The binder covered a lysine-rich surface of a cytochrome c domain-containing protein from a Nitrospirota bacterium. This surface was made of short helical stretches and adjoining loops, with small nonpolar side chains lying among the positive charges. The starting design was an 87-residue helical minibinder.

Target sequence: MKKLMFGLVLMLCFSFTASADDVKNGEAIFHKKCKACHRLTDGTKVGPGLLGVTKRRSMEWLHRWLQNPKGMIKSGDPIAVALKKKYKKTMRKLKEMQTEQNRKDIIAFLKQNDSAL

Starting binder sequence: STIEERRERLREIFARIKKSGSDKDELKELYKLMLEFIKAFGKERGEDKDDVDRDIKILEKFVRRVLRKGNRRTLEDFLDYVEMFLY

This is the structural model for those sequences.
Amino acid sequence: MKKLMFGLVLMLCFSFTASADDVKNGEAIFHKKCKACHRLTDGTKVGPGLLGVTKRRSMEWLHRWLQNPKGMIKSGDPIAVALKKKYKKTMRKLKEMQTEQNRKDIIAFLKQNDSAL
Amino acid sequence: STIEERRERLREIFARIKKSGSDKDELKELYKLMLEFIKAFGKERGEDKDDVDRDIKILEKFVRRVLRKGNRRTLEDFLDYVEMFLY
Repeated sequence: MKKLMFGLVLMLCFSFTASADDVKNGEAIFHKKCKACHRLTDGTKVGPGLLGVTKRRSMEWLHRWLQNPKGMIKSGDPIAVALKKKYKKTMRKLKEMQTEQNRKDIIAFLKQNDSAL
Repeated sequence: STIEERRERLREIFARIKKSGSDKDELKELYKLMLEFIKAFGKERGEDKDDVDRDIKILEKFVRRVLRKGNRRTLEDFLDYVEMFLY
């Protein structure tokens, strides 16, 4: 069957089209939208300090949380519910966080902040 | 005036305070105008009442802290929160 060989070649041609994460874009989003409520240290402002957050939370959890914090609380996610109980506030759903690449970029920036831990 | 006209007026006040500092009367005026802006913007965008109320409570917390303590950190925290809405 000659048809199976063509399918394999097409799969290999697309294997490396993923964009690199942009720490500079992540930093810009943080300064514009996040620093008002969060410190990059362990200190509380409106919400928790973000030092170590990429060590405490999975990447999948961070993507879901950044995209729709209120939805995660309503779904009964134990970490999201505990955050609401502790801080008495729901984190804002941001337009910037509806783009997967922007979420990847902010997470990359937060990983850089955590790199000495 | 339109939401964008209100935002531009607020940007002018914000920029002056950030550059030169402020007295308590200017901070109270910025707070009052920001309160009106958050309400008007939330109404125009159809935001949930609970989300608008959260934003107002946080604004009030920051302005009360800067009016009480008056130090650089409390001013910067208040201005960071205002800036988030303006830019």

The binder's third and fourth helices faced the target, along with the loop leading into the third. All structures and binding effects were computed rather than measured, and may be mistaken. Each mutant was built on, and compared with, the reference, meaning the highest-ranked design at that point.

## Mutant 1: position 55

Asp55, in the binder's third helix, formed a salt bridge with target Arg92 and was changed to His. The replacement was predicted to be severely damaging. The mutant could not be placed reliably on the target, probably because a largely neutral histidine offered the arginine no countercharge.

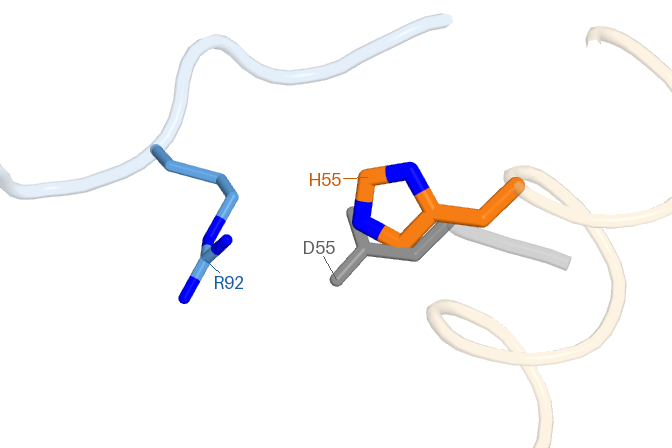
Asp55 to His beside target Arg92, with the old side chain in gray, the new one in orange and the target in blue. Only one of the repeated predictions is pictured each time, with dashes for its possible hydrogen bonds; the text follows the consensus of the predictions, so the two can differ.

## Mutant 2: position 81

Tyr81 to Ile altered a fourth-helix residue that rested against target Ala36. This mutant ranked far lower. Ile81 still touched the alanine, but binder Asp48 lost its salt bridge to target Lys70, and binder Met84 left target Lys33. The broad ring may have seated the helix in a way that a shorter, branched side chain could not.

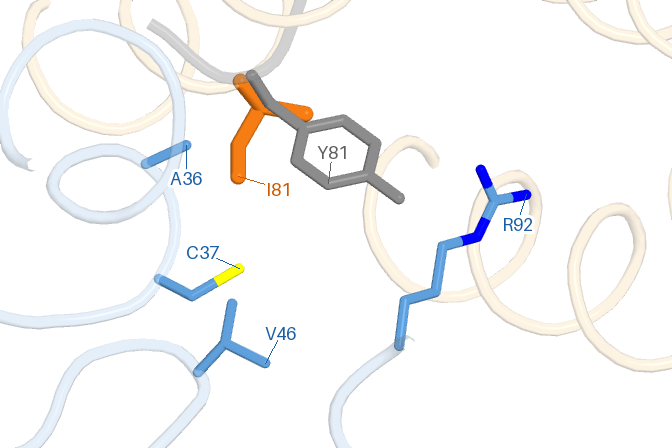
Tyr81 to Ile, with target Ala36, Cys37, Val46 and Arg92.

## Mutant 3: position 83

Glu83 of the fourth helix, which only grazed target Lys35, became Trp. Binding was predicted to be much worse, and no dependable complex emerged. The slight original contact explained little, though a bulky indole may have fitted poorly along this polar edge.

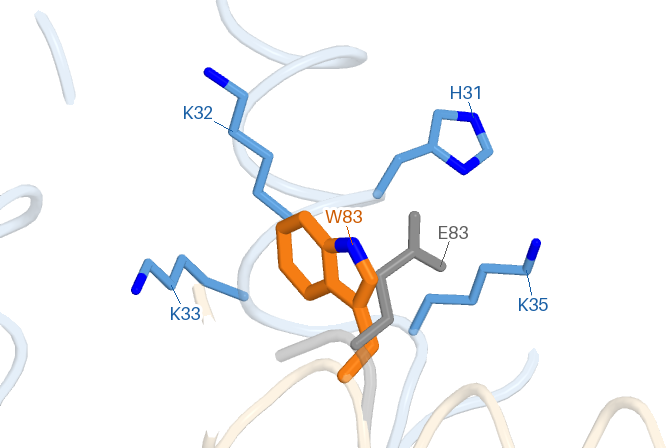
Glu83 to Trp, with target His31, Lys32, Lys33 and Lys35.

## Mutant 4: position 54

Arg54 to Lys changed a third-helix residue that hydrogen-bonded to the backbone of target Thr90 and lay against the similarly charged target Arg92. The mutant was expected to be a much weaker binder. Lys54 bonded to the backbone of target Lys88 instead. Binder Asp55 gained a salt bridge to target Lys89, while binder Asp48 lost its bridge to target Lys70. The switch of backbone partner may have shifted the helix unfavorably.

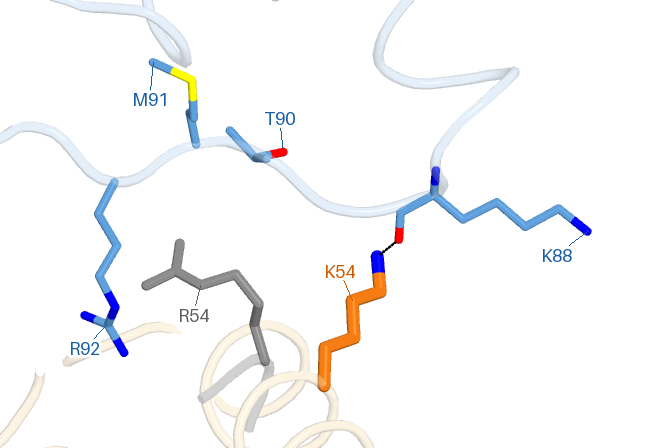
Arg54 to Lys, with target Lys88, Thr90, Met91 and Arg92.

## Mutant 5: positions 44, 51 and 83

Glu44 to Asp, Asp51 to Met and Glu83 to Gln were combined. Glu44, in the second helix, had no lasting partner; Asp51, in the third, paired with target Lys70; and Glu83 skimmed target Lys35. The combination ranked lower. Asp44 remained out of contact, Met51 merely brushed target Arg92, and Gln83 hydrogen-bonded to the backbone of target His31. The lost salt bridge was a plausible cause, but this mutant alone could not separate the replacements.

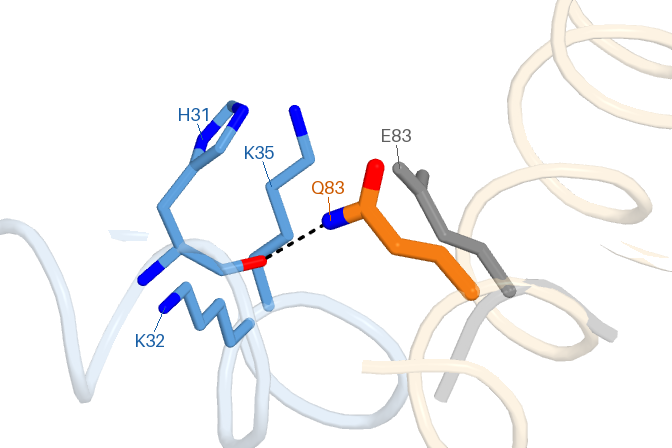
Glu83 to Gln, with target His31, Lys32 and Lys35.

## Mutant 6: position 85

Phe85, in the fourth helix and in marginal contact with target Arg92, was replaced by Asp. A far weaker binder was predicted, with no trustworthy placement. Although an acid near arginine might seem attractive, the phenylalanine may have been supporting the binder's own hydrophobic core, where a charge would be costly.

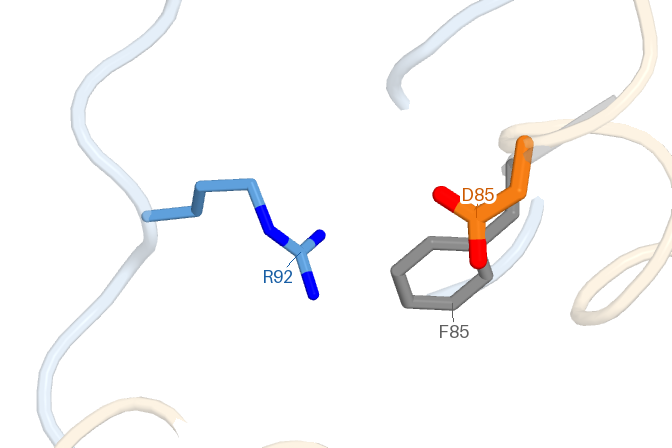
Phe85 to Asp, laid onto the earlier design's pose, with target Arg92.

## Mutant 7: position 77

Asp77 to Val removed a fourth-helix carboxylate that formed salt bridges with target Arg39 and Lys45. The change was predicted to be highly damaging, and the binding arrangement became uncertain. Valine could pair with neither charge and is also a poor helix former, so both effects may have contributed.

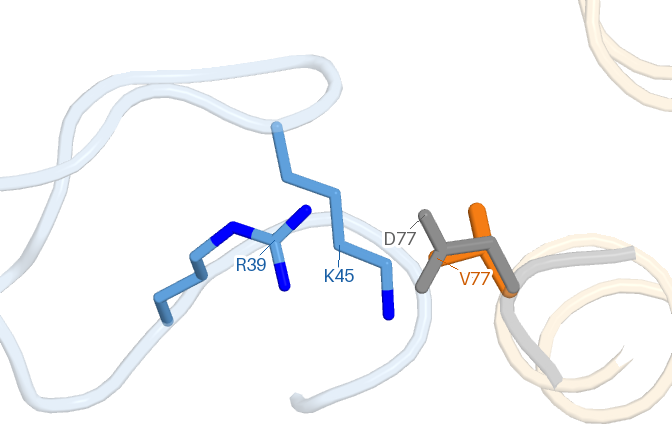
Asp77 to Val, laid onto the earlier design's pose, with target Arg39 and Lys45.

## Mutant 8: position 83

Glu83 to Gln was tested alone, at the position that lightly touched target Lys35. It was predicted to be advantageous, and the mutant became the reference. Gln83 again bonded to the backbone of target His31, and binder Asp80 settled against target Ala36, although binder Asp77 lost its bridge to target Arg39. An amide can donate a hydrogen bond to a backbone carbonyl, which a carboxylate cannot, and this probably explained the gain. The decline in mutant 5 therefore pointed to Asp44, Met51 or both.

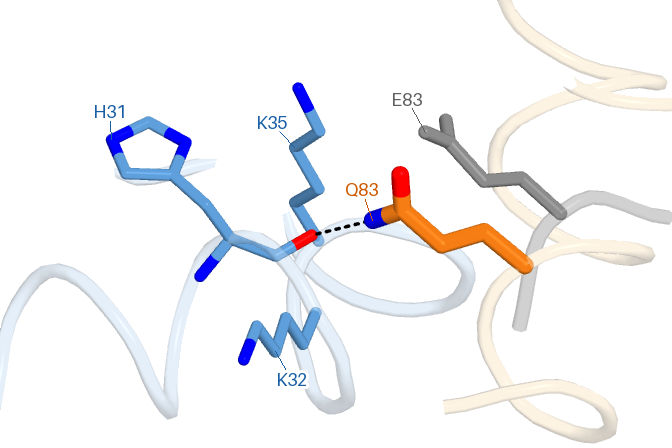
Glu83 to Gln, with target His31, Lys32 and Lys35.

## Mutant 9: position 62

Phe62 in the third helix lay across target Lys45 and Val46 and was exchanged for Ile. The mutant was predicted to bind worse than the new reference. Ile62 kept only a faint contact with the valine, suggesting that this patch required the ring's reach as well as its nonpolar character.

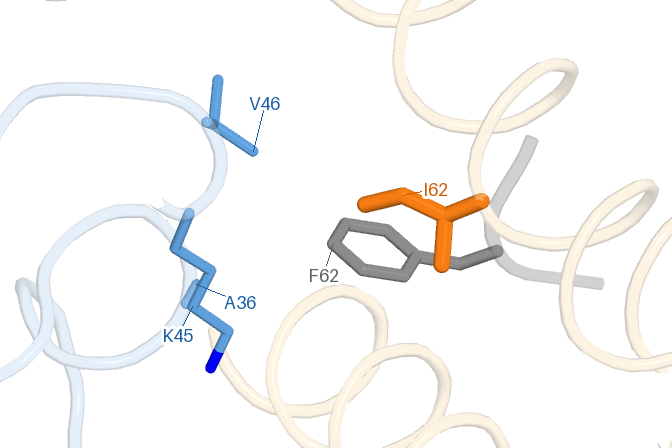
Phe62 to Ile, with target Ala36, Lys45 and Val46.

## Mutant 10: position 58

Ile58 to Arg affected a third-helix residue nestled against target Val46 and Lys89. The mutant ranked far below the reference and had no well-defined position on the target. Arginine probably disrupted a nonpolar contact while bringing positive charge up to a lysine.

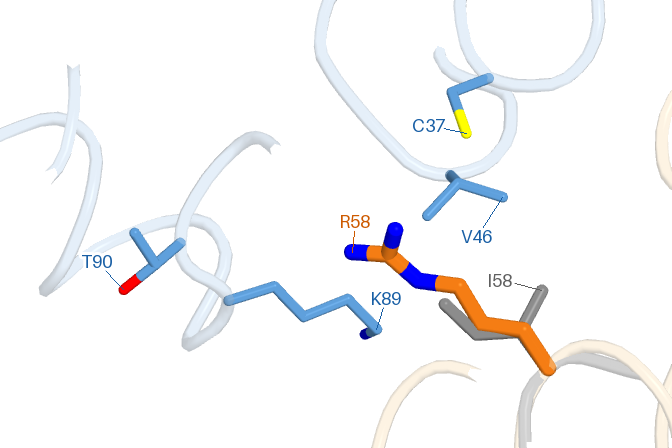
Ile58 to Arg, laid onto the earlier design's pose, with target Cys37, Val46, Lys89 and Thr90.

## Mutant 11: positions 47, 55 and 83

The replacements were Glu47 to Trp, Asp55 to Arg and Gln83 to Leu. In the reference, the loop residue Glu47 and Asp55 both paired with target Arg92, while Gln83 bonded to the backbone of target His31. Together they were predicted to be severely damaging, leaving no credible complex. Each removed a polar interaction, and Arg55 may also have repelled the target arginine, but their separate effects were unknown.

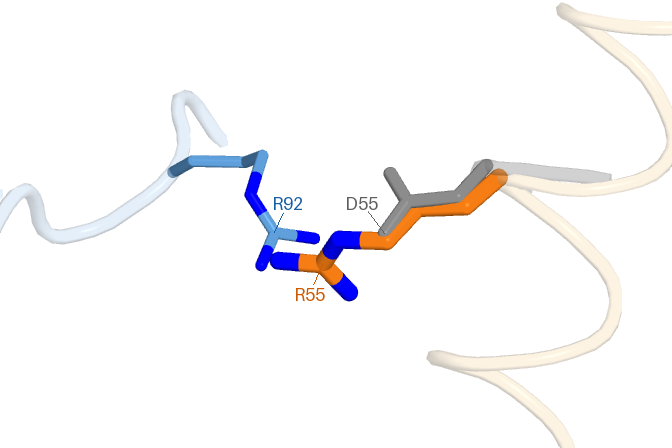
Asp55 to Arg, laid onto the earlier design's pose, with target Arg92.

## Mutant 12: position 77

Asp77, which now touched and formed a salt bridge with target Lys45, was changed to Ile. Much worse binding was predicted, and the mutant could not be positioned with confidence. Like valine, isoleucine is uncharged and branches near the backbone. The matching results suggested a need for the acid, though a dislike of branching could not be excluded.

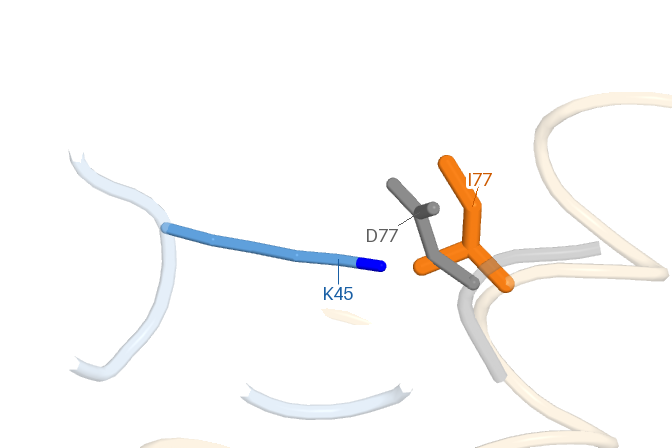
Asp77 to Ile, with target Lys45.

## Mutant 13: positions 47, 54 and 73

Glu47 to Gln, Arg54 to Lys and Arg73 to Lys were introduced together. Glu47 paired with target Arg92, Arg54 leaned on target Lys89, and Arg73 of the fourth helix sat near the positive charge of target Arg39. The mutant ranked much lower, and its placement was unresolved. Lys54 had already fared badly alone, and neutralizing Glu47 may have added to the cost.

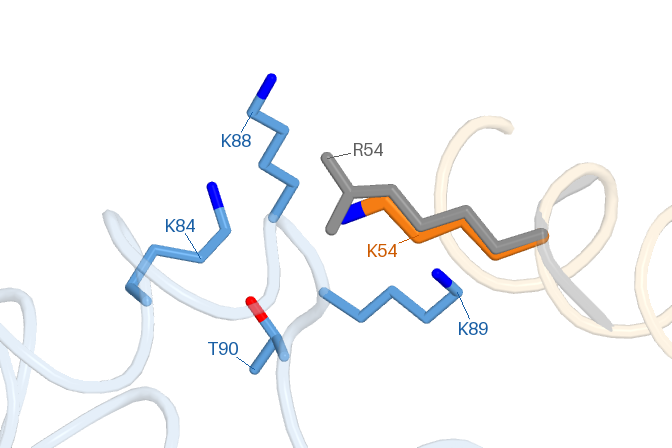
Arg54 to Lys, laid onto the earlier design's pose, with target Lys84, Lys88, Lys89 and Thr90.

## Mutant 14: positions 55, 58 and 80

This mutant carried Asp55 to Tyr, Ile58 to Leu and Asp80 to Asn. Asp55 paired with target Arg92, and Ile58 contacted target Val46 and Lys89. Asp80, in the fourth helix, bridged target Lys35 and Lys45 and touched target Ala36. The mutant was expected to be a far weaker binder, and no reliable arrangement was found. Removing acids from both interface helices was the likeliest cause, although the leucine's effect could not be separated.

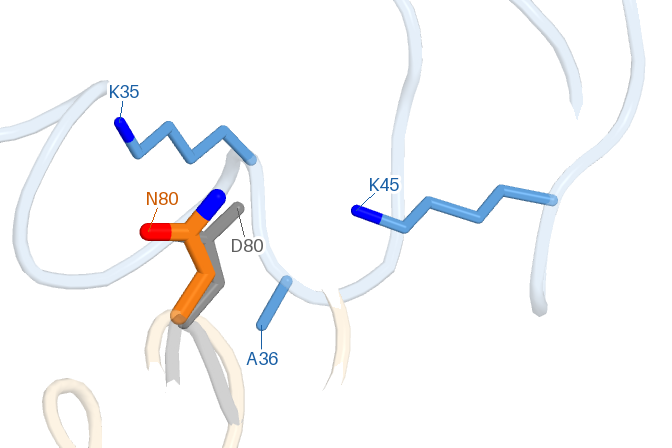
Asp80 to Asn, laid onto the earlier design's pose, with target Lys35, Ala36 and Lys45.

## Mutant 15: position 84

Met84 of the fourth helix became Gln. The methionine had rested on target Lys33 and Ala36, with a backbone hydrogen bond to that lysine. The replacement was predicted to be strongly damaging. Gln84 kept the backbone bond and added a hydrogen bond to target Arg92, but gave up the side-chain packing. The new polar contact apparently could not compensate for the lost nonpolar surface.

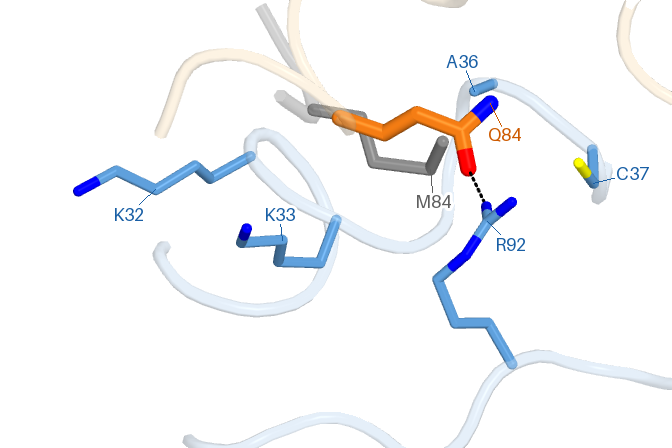
Met84 to Gln, with target Lys32, Lys33, Ala36, Cys37 and Arg92.

## Mutant 16: positions 47, 73 and 83

Glu47 to Gln was joined by Arg73 to Leu and Gln83 to Glu. The old residues respectively paired with target Arg92, lay near target Arg39 and bonded to the backbone of target His31. The mutant was predicted to bind far worse, without a convincing bound structure. Reversing the favorable replacement at position 83 and losing the acid at 47 may have outweighed any relief of repulsion at 73.

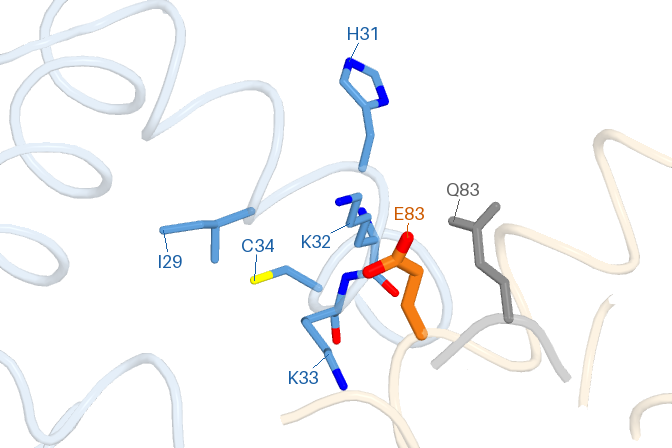
Gln83 to Glu, laid onto the earlier design's pose, with target His31, Lys32, Lys33 and Cys34.

## Mutant 17: positions 47, 54 and 80

Glu47 to Tyr, Arg54 to Phe and Asp80 to Glu were made together. Glu47 paired with target Arg92, Arg54 touched target Lys89, and Asp80 engaged target Lys35, Ala36 and Lys45. This combination ranked far lower. Glu80 preserved the aspartate's contacts, but Tyr47 only grazed the arginine. Phe54 lay against target Lys89, which binder Ile58 no longer reached. The missing salt bridge and altered packing were possible causes, though neither was isolated.

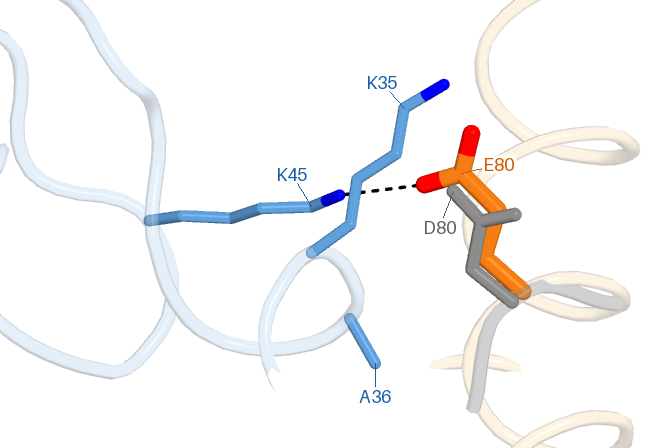
Asp80 to Glu, with target Lys35, Ala36 and Lys45.

## Mutant 18: position 84

Met84 to Ile changed the residue that contacted target Lys33 and Ala36. The mutant was expected to be a stronger binder and was carried forward as the reference, with Gln83 retained. Ile84 kept both the packing and the backbone hydrogen bond with target Lys33. It no longer touched the alanine, while binder Tyr81 gained contact with target Cys37. Taken with the glutamine result, this suggested that the position favored a nonpolar side chain, and that a compact one let the helix sit more closely.

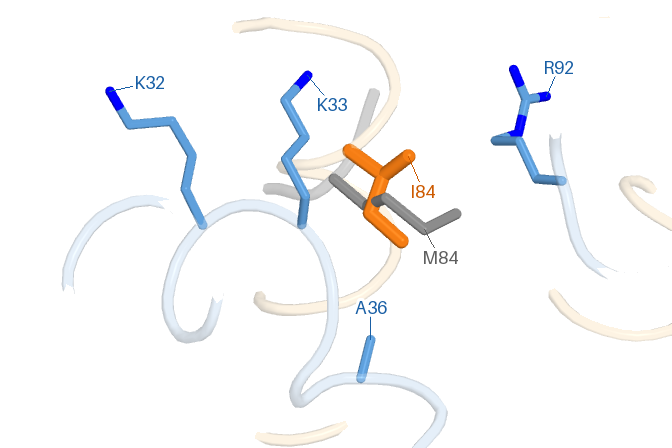
Met84 to Ile, with target Lys32, Lys33, Ala36 and Arg92.

## Mutant 19: positions 41, 54 and 66

Phe41 to Leu, Arg54 to Gln and Val66 to Ala were combined. Phe41 in the second helix and Val66 in the third had no persistent target partners. In this reference, Arg54 touched target Lys89 and Arg92 and bonded to the backbone of target Thr90. The mutant was predicted to bind better, and all three replacements were kept.

Leu41 and Ala66 stayed clear of the target. Gln54 preserved the contacts with target Lys89 and Thr90 without setting a positive charge beside target Arg92, which gained salt bridges from binder Glu47 and Asp51. Relief of repulsion was a reasonable explanation, since lysine had kept the charge and phenylalanine could not make the hydrogen bond. The other replacements might also have helped through the binder's internal packing.

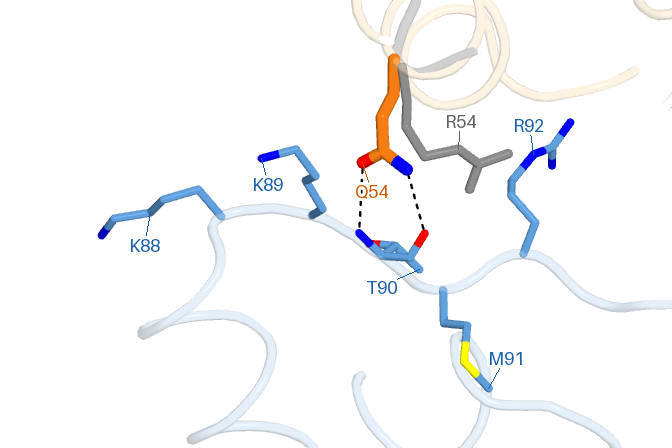
Arg54 to Gln, with target Lys88, Lys89, Thr90, Met91 and Arg92.

## The resulting design and the target's preferences

Mutant 19 was the best design overall. It carried Phe41 to Leu, Arg54 to Gln, Val66 to Ala, Glu83 to Gln and Met84 to Ile. It ranked far above the starting design, and its interface was predicted with confidence.

Final binder sequence: STIEERRERLREIFARIKKSGSDKDELKELYKLMLEFIKALGKERGEDKDDVDQDIKILEKFVRRALRKGNRRTLEDFLDYVQIFLY

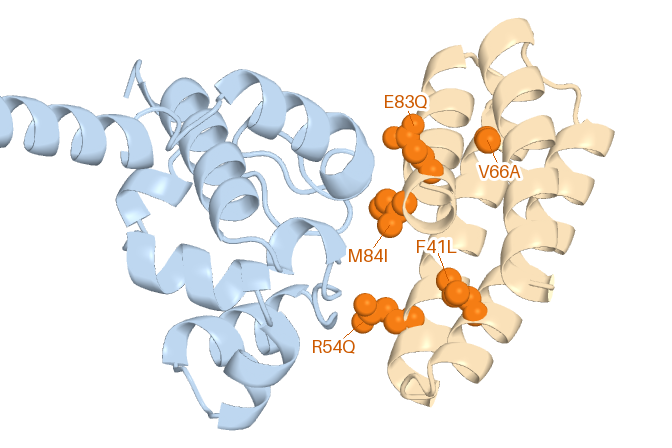
The whole final complex, with the target in pale blue, the binder in pale orange and the side chains that differ from the start as orange spheres.

The predictions favored acidic side chains opposite the target's positive charges. Binder Glu47, Asp51 and Asp55 gathered around target Arg92, and binder Asp48 and Asp51 met target Lys70. Binder Asp77 paired with target Lys45, and binder Asp80 with target Lys35. The evidence was most direct at positions 55 and 77, where single replacements of the acid were predicted to be very damaging.

Among these charges, the predictions favored nonpolar residues of particular shapes. Binder Ile58 and Phe62 covered target Val46, binder Tyr81 lay over target Ala36 and Cys37, and binder Ile84 rested against target Lys33. Neutral amides suited the exposed target backbone, with binder Gln83 bonding to target His31 and Lys32, and binder Gln54 to target Thr90, although Gln54 was never tested alone.

The predictions argued against removing the interface acids, exchanging the rings at binder positions 62 and 81 for isoleucine, or placing a bulky aromatic at 83. They also disfavored lysine at 54 and polar or charged side chains at 58, 84 and 85.